User: The target is a Knr4/Smi1-like domain-containing protein from Paenibacillus elgii.

Target sequence: MKWKPLDSTIGEDEIRAVESEYSIQFPPLFKAFLMSYHYVSLQFDNVEVDGEYIGDCRFIELPSLSSEERLQPLDFLINAWEPLLSAGYVPFAECEDSQGPVCFDTMRRQEDGDCPVVWFLHDHLHELGEEMSRNRDYLAPCVRPIFGSFKEMMTVLCSREAAAEDTEE

Starting nanobody, numbered sequentially: EVQLVESGGGLVQAGGSLRLSCVASGITIENSVMAWYRQPPGNERDWVATIYEDFILYADSVKGRFTVSRDNAKNTLYLQMNSLEPEDTATYYCWDFDTYIWGQGTLVTVSS

Modelled complex:
């Protein structure tokens, strides 16, 4: 899970700059993850809720390095899906094969600063268009809730990684 | 009015141990994402460890030698440092990810 390329970690200054520029606050545990690893390219596999894959998304991909194995800018997905910010959704990952952004729902921020995690299908956002995607009411039928918080997401995904590693002991 | 106060630093021989404390006020560490960082002389701050509830993560350079813990009743975060090496010489800081508050730091010097 942890890699060690040079300049791979996202520092406090970059996180604060993005939060200030876009007027957002990331969940504290997400910031801890960004600042704790030198290189973070996480590919989550076989995400299931109640025995089913979450919608059409089989994998959740956090921001990752290009073919040069370096981190994407923290605001890469924010820029790609900028209209969602107006509706209170902050993109931080995407579903595999560019099937759409995975976002924090900052309008439902919890007392500890954590946020529910939701997913949007790329094609639904494309059909809705930029102007309508800024409006939370027009987005509501498109929202696919996947985790109640980033802590829940990491708890589920880390447990599955530990189980997979134990299969060949 | 969040405040973090580190203590417990000092001079120690290589192979020795120290326990650092970080007393918090204005936040409740039980519900917070907290970390230890260190800044070696003339260098940038390096991440040491992060704790949030049952999540505890360590940098590779300290794994197996350092242990993070907390006492919720005292609102205090600890760093137990064992098998200290000269490369561990640094000013150690505790850190809160929500408020971006640093403590004042406590200096640890490990002599050969």
């Amino acid at each position: 899970m942890k890699w060690k390329p040079l300049d791979s970690t996202i520092g406090e200054d970059e996180i604060r700059a993005v939060e200030s520029e876009y007027s957002i606050q990331f969940p504290p545990l997400f910031k801890a993850f960004l600042m704790s690893y030198h290189y973070v390219s996480l590919q989550f596999d076989n995400v299931e809720v109640d025995g089913e894959y979450i919608g059409d998304c089989r994998f959740i991909e956090l921001p990752s390095l290009s073919s040069e194995e370096r981190l994407q800018p923290l605001d890469f997905l924010i820029n790609a899906w900028e209209p969602l910010l107006s509706a209170g959704y902050v993109p931080f990952a995407e579903c595999e094969d560019s099937q759409g952004p995975v976002c924090f729902d900052t309008m439902r921020r919890q007392e500890d600063g954590d946020c529910p995690v939701v997913w949007f299908l790329h094609d639904h956002l494309h059909e809705l268009g930029e102007e309508m995607s800024r409006n939370r009411d027009y987005l509501a039928p498109c929202v696919r809730p996947i985790f109640g918080s980033f802590k829940e997401m990491m708890t589920v995904l880390c447990s599955r990684e530990a189980a997979a590693e134990d299969t060949e002991e | 009015e969040v405040q973090l106060v580190e203590s417990g630093g000092g001079l120690v021989q290589a192979g020795g141990s120290l326990r650092l404390s970080c007393v918090a006020s204005g936040i409740t560490i039980e519900n917070s994402v907290m970390a230890w960082y260190r800044q070696p002389p003339g260098n940038e701050r390096d991440w040491v460890a992060t704790i949030y509830e049952d999540f505890i993560l360590y940098a590779d350079s300290v794994k197996g030698r350092f242990t993070v813990s907390r006492d919720n009743a005292k609102n205090t975060l600890y760093l137990q440092m064992n098998s200290l090496e000269p490369e561990d010489t640094a000013t150690y800081y505790c850190w809160d990810f929500d408020t971006y508050i640093w403590g004042q730091g406590t200096l640890v010097t490990v002599s050969s």

Expert: All structures and outcomes here are computed, with each effect drawn from comparing predicted interfaces rather than from measurement.

User: With the starting nanobody as the baseline, is binding preserved, improved or reduced following Tyr100Asp?

Expert: Reduced, by prediction. Tyr100, in CDR3, lies against the target's Glu12, Arg16 and Lys31 and hydrogen-bonds to Glu19 and Lys31. The variant has no reliable pose. Aspartate is probably too short to span these residues, and it brings negative charge toward the glutamates.

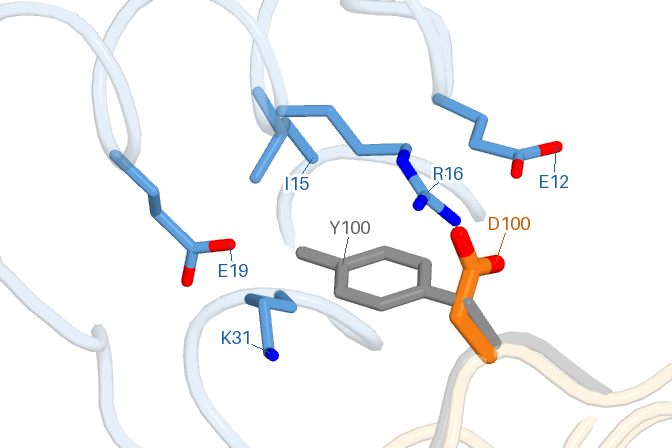
Tyr100Asp overlaid on the earlier pose near the target's Glu12, Arg16, Glu19 and Lys31, with the old side chain gray, the new one orange and target residues blue. In every panel, a dashed line is a polar contact in that particular model; a bond that most other predictions lack is treated as absent in the text.

User: What happens to binding when the nanobody carries Val33Ala and Tyr52Trp?

Expert: It is predicted to deteriorate. Val33, in CDR1, rests on the target's Pro28 and Leu29, while Tyr52, in CDR2, touches Leu29 and Lys151 and hydrogen-bonds to Asp112. The variant cannot be placed with confidence. Alanine may leave a gap or tryptophan may crowd the site, but this step cannot separate the two.

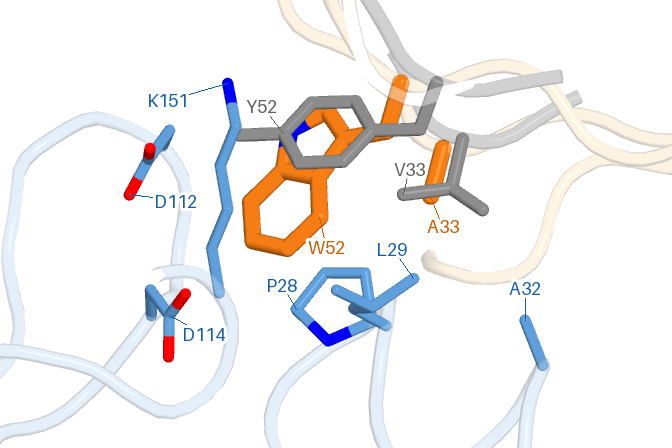
Val33Ala and Tyr52Trp with the target's Pro28, Leu29, Asp112 and Lys151.

User: Does Phe97Trp leave binding intact?

Expert: No, it is expected to impair binding. Phe97, in CDR3, sits against the target's Lys31, Ala32 and Met35, and its backbone hydrogen-bonds to Lys31. No dependable pose emerges with tryptophan, whose double ring may be too broad for this stretch of helix.

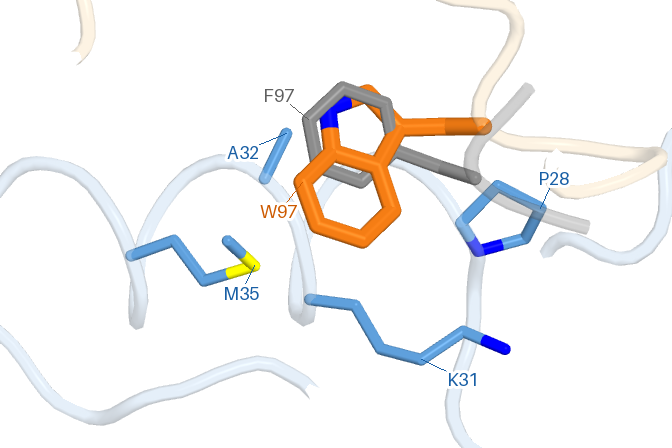
Phe97Trp with the target's Pro28, Lys31, Ala32 and Met35.

User: Does a variant with Phe97Tyr and Tyr100Arg bind less or more avidly than the baseline?

Expert: Less avidly, in the prediction. Both original rings contact the target's Lys31, and the variant's placement is uncertain. Arginine could be repelled by the target's Arg16 and Lys31, though neither mutation can be blamed individually.

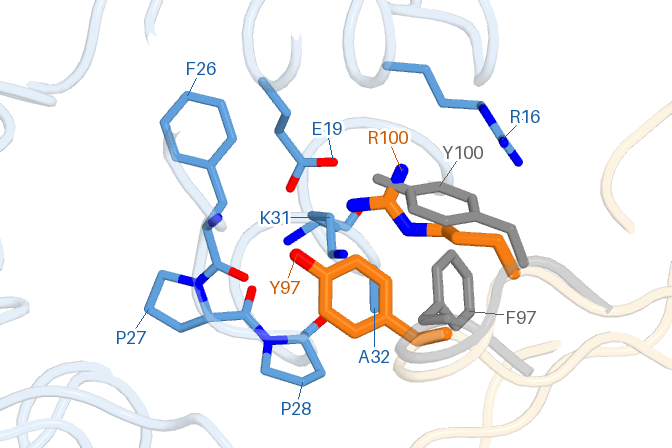
Phe97Tyr and Tyr100Arg overlaid on the earlier pose near the target's Arg16, Glu19, Pro28 and Lys31.

User: Describe how the Tyr100Phe variant binds compared with the baseline.

Expert: It is modelled to bind more weakly, without a trustworthy pose. Phenylalanine keeps the ring and drops only the hydroxyl, which suggests that tyrosine's hydrogen bonding to the target's Glu19 and Lys31 matters. The starting design remains the baseline.

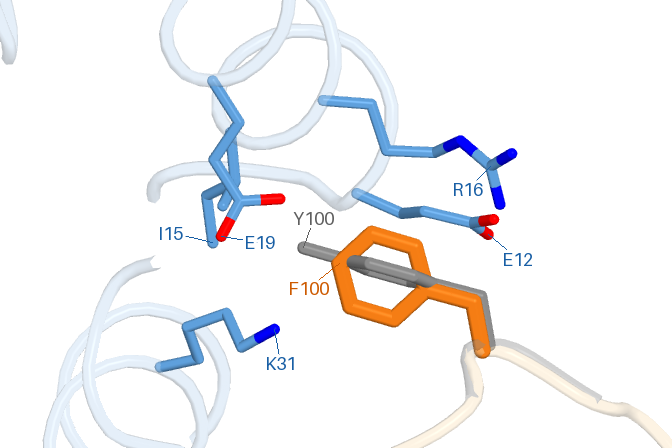
Tyr100Phe overlaid on the earlier pose near the target's Glu12, Arg16, Glu19 and Lys31.

User: Say we engineer Tyr52Asp into the binder. Gain, loss or no real change?

Expert: A predicted gain. The binder's residue 52 gives up its contact with the target's Leu29 and its hydrogen bond to Asp112, but stays against Lys151 and now forms a salt bridge with it. Pairing that positive charge seems worth more than the ring's contacts. This variant becomes the baseline.

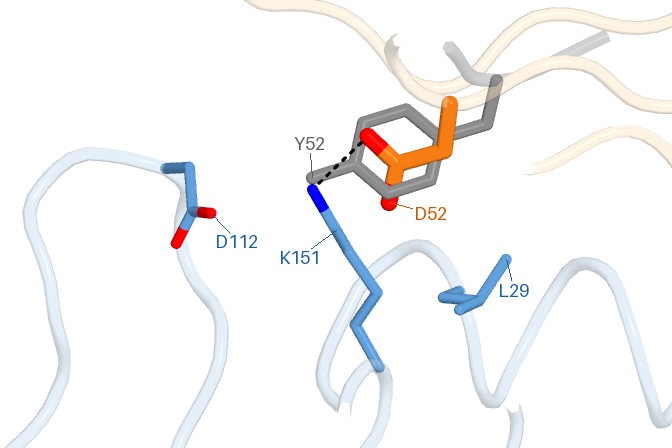
Tyr52Asp with the target's Leu29, Asp112 and Lys151.

User: Is binding preserved, improved or reduced following Asp52Phe?

Expert: Reduced, according to the model. The salt bridge to the target's Lys151 disappears, and the new ring lies on Leu29, Phe33 and Met154. Meanwhile the binder's Phe55 loses its hold on Leu29 and Met154, so the two rings appear to compete for one hydrophobic patch. Asp52 stays.

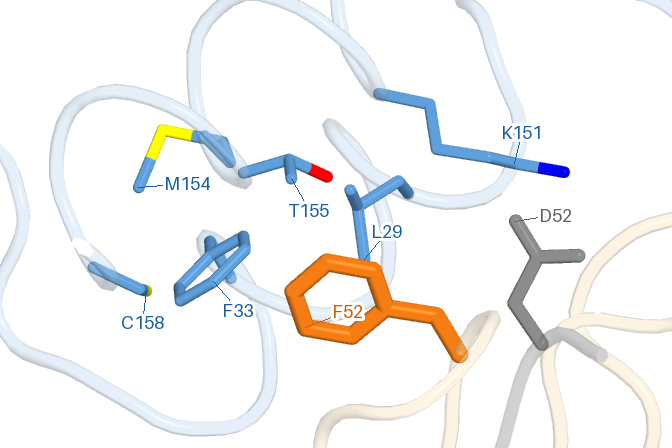
Asp52Phe with the target's Leu29, Phe33, Lys151 and Met154.

User: What happens to binding with Phe55Leu?

Expert: It probably stays level. Phe55, in CDR2, covers the target's Leu29, Met154 and Cys158, whereas leucine reaches Leu29 and Lys151. The binder's Asp52 gains a backbone hydrogen bond with that lysine, and its Asp54 gains a salt bridge to it, perhaps offsetting the smaller hydrophobic footprint. The baseline keeps Phe55.

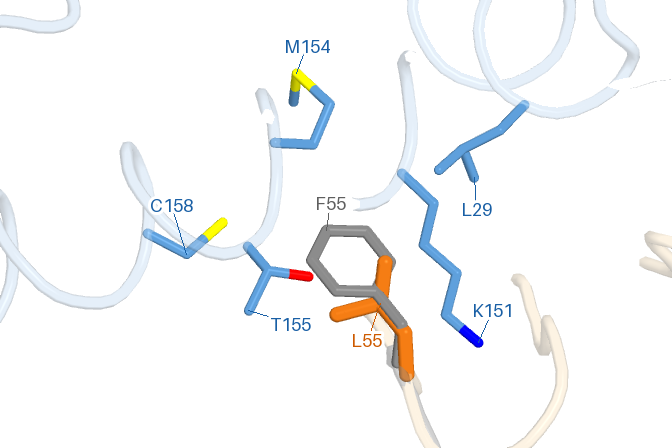
Phe55Leu with the target's Leu29, Lys151, Met154 and Cys158.

User: Does Phe55Asp leave binding intact?

Expert: No, the prediction is a severe loss, with no convincing pose. Although the target's Lys151 is nearby, this position faces Leu29, Met154 and Cys158. Burying a carboxylate against those nonpolar side chains would probably be costly.

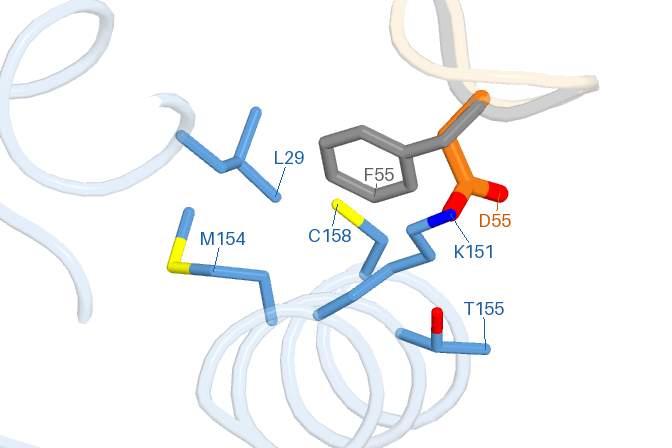
Phe55Asp overlaid on the earlier pose near the target's Leu29, Lys151, Met154 and Cys158.

User: With Val33Ile and Phe55Ala together, does the nanobody bind less or more avidly?

Expert: Far less avidly, as modelled, and its position on the target is unresolved. Isoleucine adds bulk where valine meets the target's Pro28 and Leu29, while alanine removes the ring covering Leu29, Met154 and Cys158. Either could be responsible, and neither is kept.

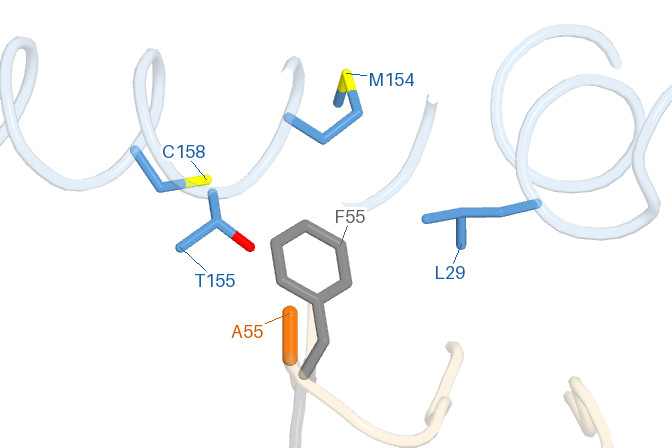
Phe55Ala overlaid on the earlier pose near the target's Leu29, Met154, Thr155 and Cys158.

User: Describe how a variant with Ser32His and Asp98Asn binds compared with the baseline.

Expert: It is predicted to bind more tightly. In CDR3, Asp98 only grazes the target's Gln25 and Pro28, whereas Asn98 settles on Pro28 and hydrogen-bonds to the backbone of Asp112. The binder's Asn31 also gains contact with Asp112, though the binder's Tyr37 loses a hydrogen bond to the target's Met35 backbone.

A neutral amide that can donate a hydrogen bond plausibly suits this acidic loop better than a carboxylate. Residue 32, in CDR1, makes no lasting target contact before or after, but an indirect contribution cannot be excluded. Both mutations join the baseline.

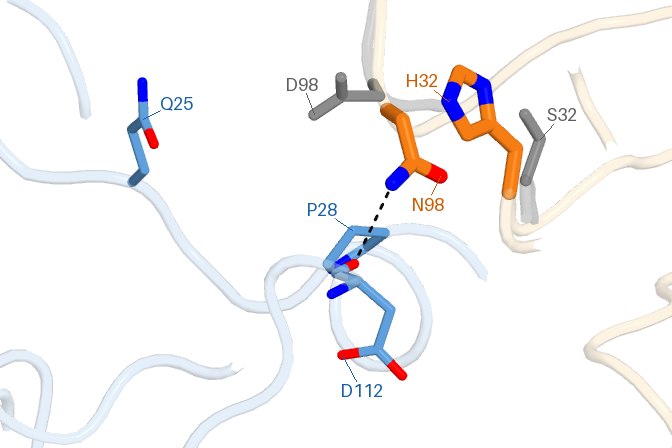
Ser32His and Asp98Asn with the target's Gln25, Pro28 and Asp112.

User: Say we introduce Asn98Trp. Gain, loss or no real change?

Expert: A large predicted loss. Tryptophan touches the target's Pro28, Asp112 and Gly113, but the hydrogen bond to the Asp112 backbone is gone, as is the contact between the binder's Asn31 and Asp112. This loop seems to favor a small polar partner over bulk.

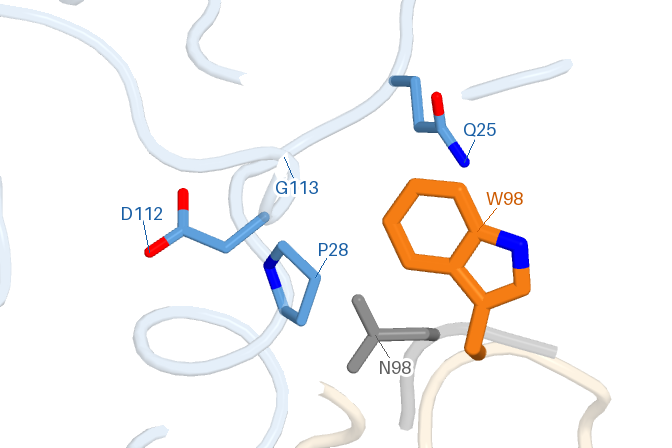
Asn98Trp with the target's Pro28, Asp112 and Gly113.

User: Is binding preserved, improved or reduced following Val33Ile alone?

Expert: Sharply reduced, by prediction, and no credible pose remains. The fit of valine against the target's Pro28 and Leu29 is apparently too snug for one more carbon. This mutation might therefore have been enough to cause the earlier loss alongside Phe55Ala.

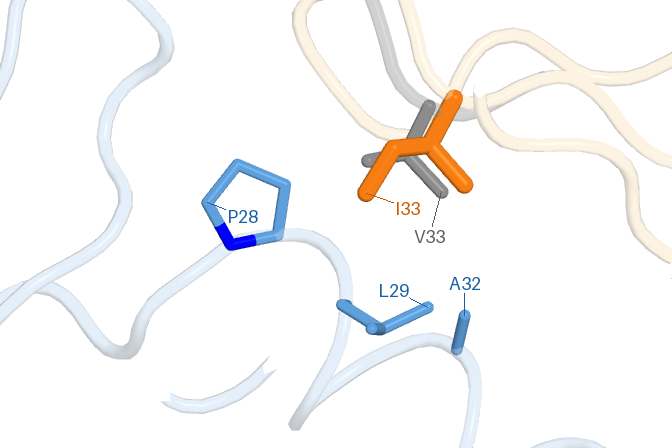
Val33Ile with the target's Pro28, Leu29 and Ala32.

User: What happens to binding with Phe97Gln?

Expert: It is expected to stay about level. Glutamine keeps contact with the target's Pro28, Lys31 and Ala32, but loses Met35 and the backbone hydrogen bond to Lys31. The binder's Asn31 also leaves the target's Asp112. The contacts do not explain why this costs so little, but a ring seems dispensable here. The baseline is unchanged.

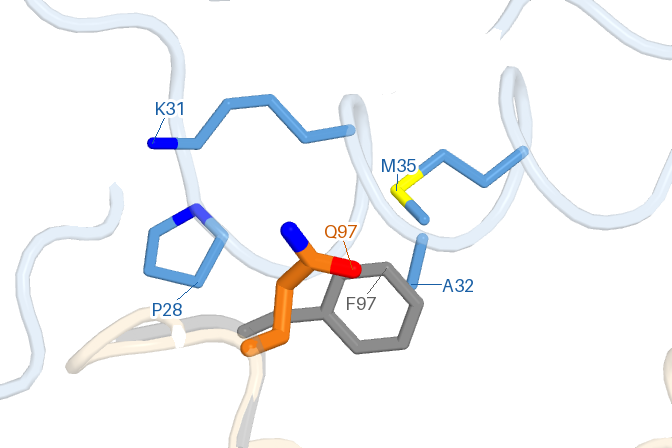
Phe97Gln with the target's Pro28, Lys31, Ala32 and Met35.

User: Does Ala59Thr leave binding intact?

Expert: Yes, predicted binding is essentially untouched. Neither alanine nor threonine makes a persistent target contact from this CDR2 position, so the mutation has little to act on. It is not carried forward.

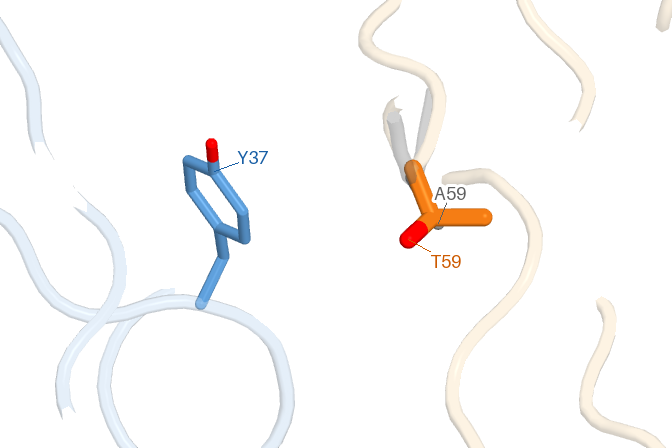
Ala59Thr with the target's Tyr37.

User: Does the Phe55Tyr variant bind less or more avidly than the baseline?

Expert: Much less avidly, the model suggests. In this baseline Phe55 contacts the target's Leu29, Lys151, Met154, Thr155 and Cys158, and tyrosine retains only Leu29. Its hydroxyl probably cannot be accommodated in that largely nonpolar patch.

Elsewhere, the binder's Tyr37 hydrogen-bonds to the target's Met35 backbone, its Tyr100 gains a backbone hydrogen bond with Arg16, and its Trp102 meets Glu12. These additions do not compensate, and Phe55 stays.

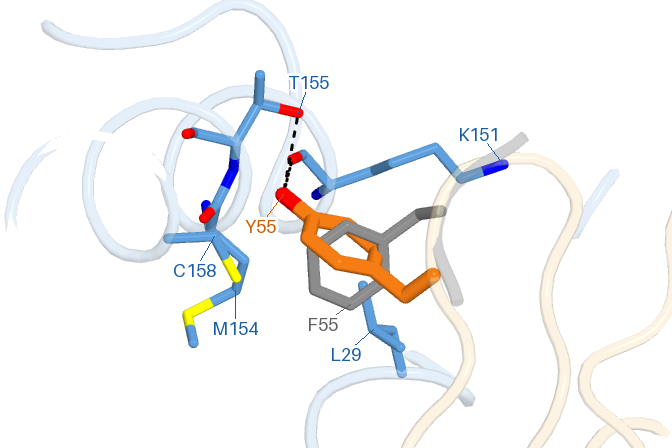
Phe55Tyr with the target's Leu29, Lys151, Met154, Thr155 and Cys158.

User: Describe how the Phe97Tyr variant binds compared with the baseline.

Expert: It is computed to bind more tightly, and becomes the baseline. Like phenylalanine, tyrosine lies on the target's Pro28, Lys31, Ala32 and Met35 and keeps the backbone hydrogen bond to Lys31, so the contacts leave the gain unexplained. The result points to Tyr100Arg as the likelier cause of the earlier paired loss, although that step used a different baseline.

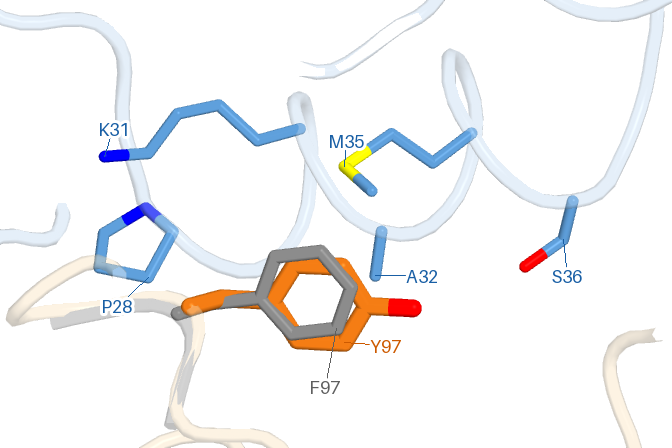
Phe97Tyr with the target's Pro28, Lys31, Ala32, Met35 and Ser36.

User: Which design is best overall?

Expert: The one carrying Ser32His, Tyr52Asp, Phe97Tyr and Asp98Asn. Its interface is confidently modelled, and it is predicted to bind far better than the starting nanobody.

Final sequence: EVQLVESGGGLVQAGGSLRLSCVASGITIENHVMAWYRQPPGNERDWVATIDEDFILYADSVKGRFTVSRDNAKNTLYLQMNSLEPEDTATYYCWDYNTYIWGQGTLVTVSS

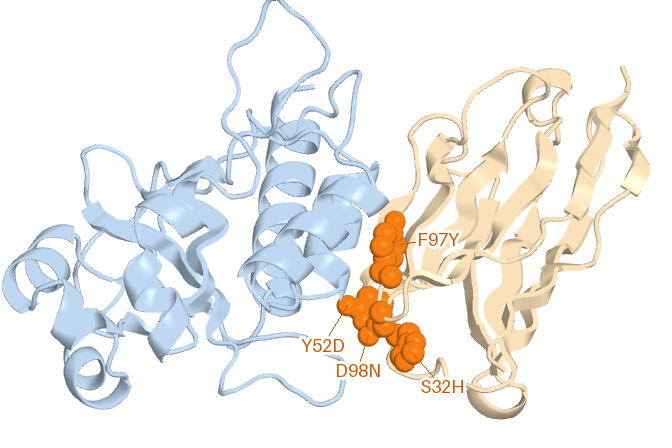
The whole final complex, with the target pale blue, the binder pale orange and the side chains that differ from the start as orange spheres.

User: What does this target want from a binder?

Expert: The predictions favor closely fitted hydrophobic side chains bordered by specific polar partners. The binder's position 33 suits valine, against the target's Pro28 and Leu29. Position 55 needs a nonpolar residue for the patch around Leu29, Met154 and Cys158, with phenylalanine and leucine doing about equally well. Position 97 is more tolerant and does best with tyrosine, along the target's Lys31, Ala32 and Met35.

On the polar side, they favor aspartate at the binder's position 52, which joins its Glu53 in pairing with the target's Lys151. Asparagine at 98, tested together with His32, reaches the target's Asp112 backbone, and tyrosine at 100 hydrogen-bonds to Glu19 and Lys31. The binder's Trp47, Leu57, Trp95 and Trp102 also contact the target, but were never varied.

The predictions argue against extra bulk at 33, an aromatic ring at 52, aspartate or tyrosine at 55, tryptophan at 97 or 98, and replacing Tyr100, even with phenylalanine.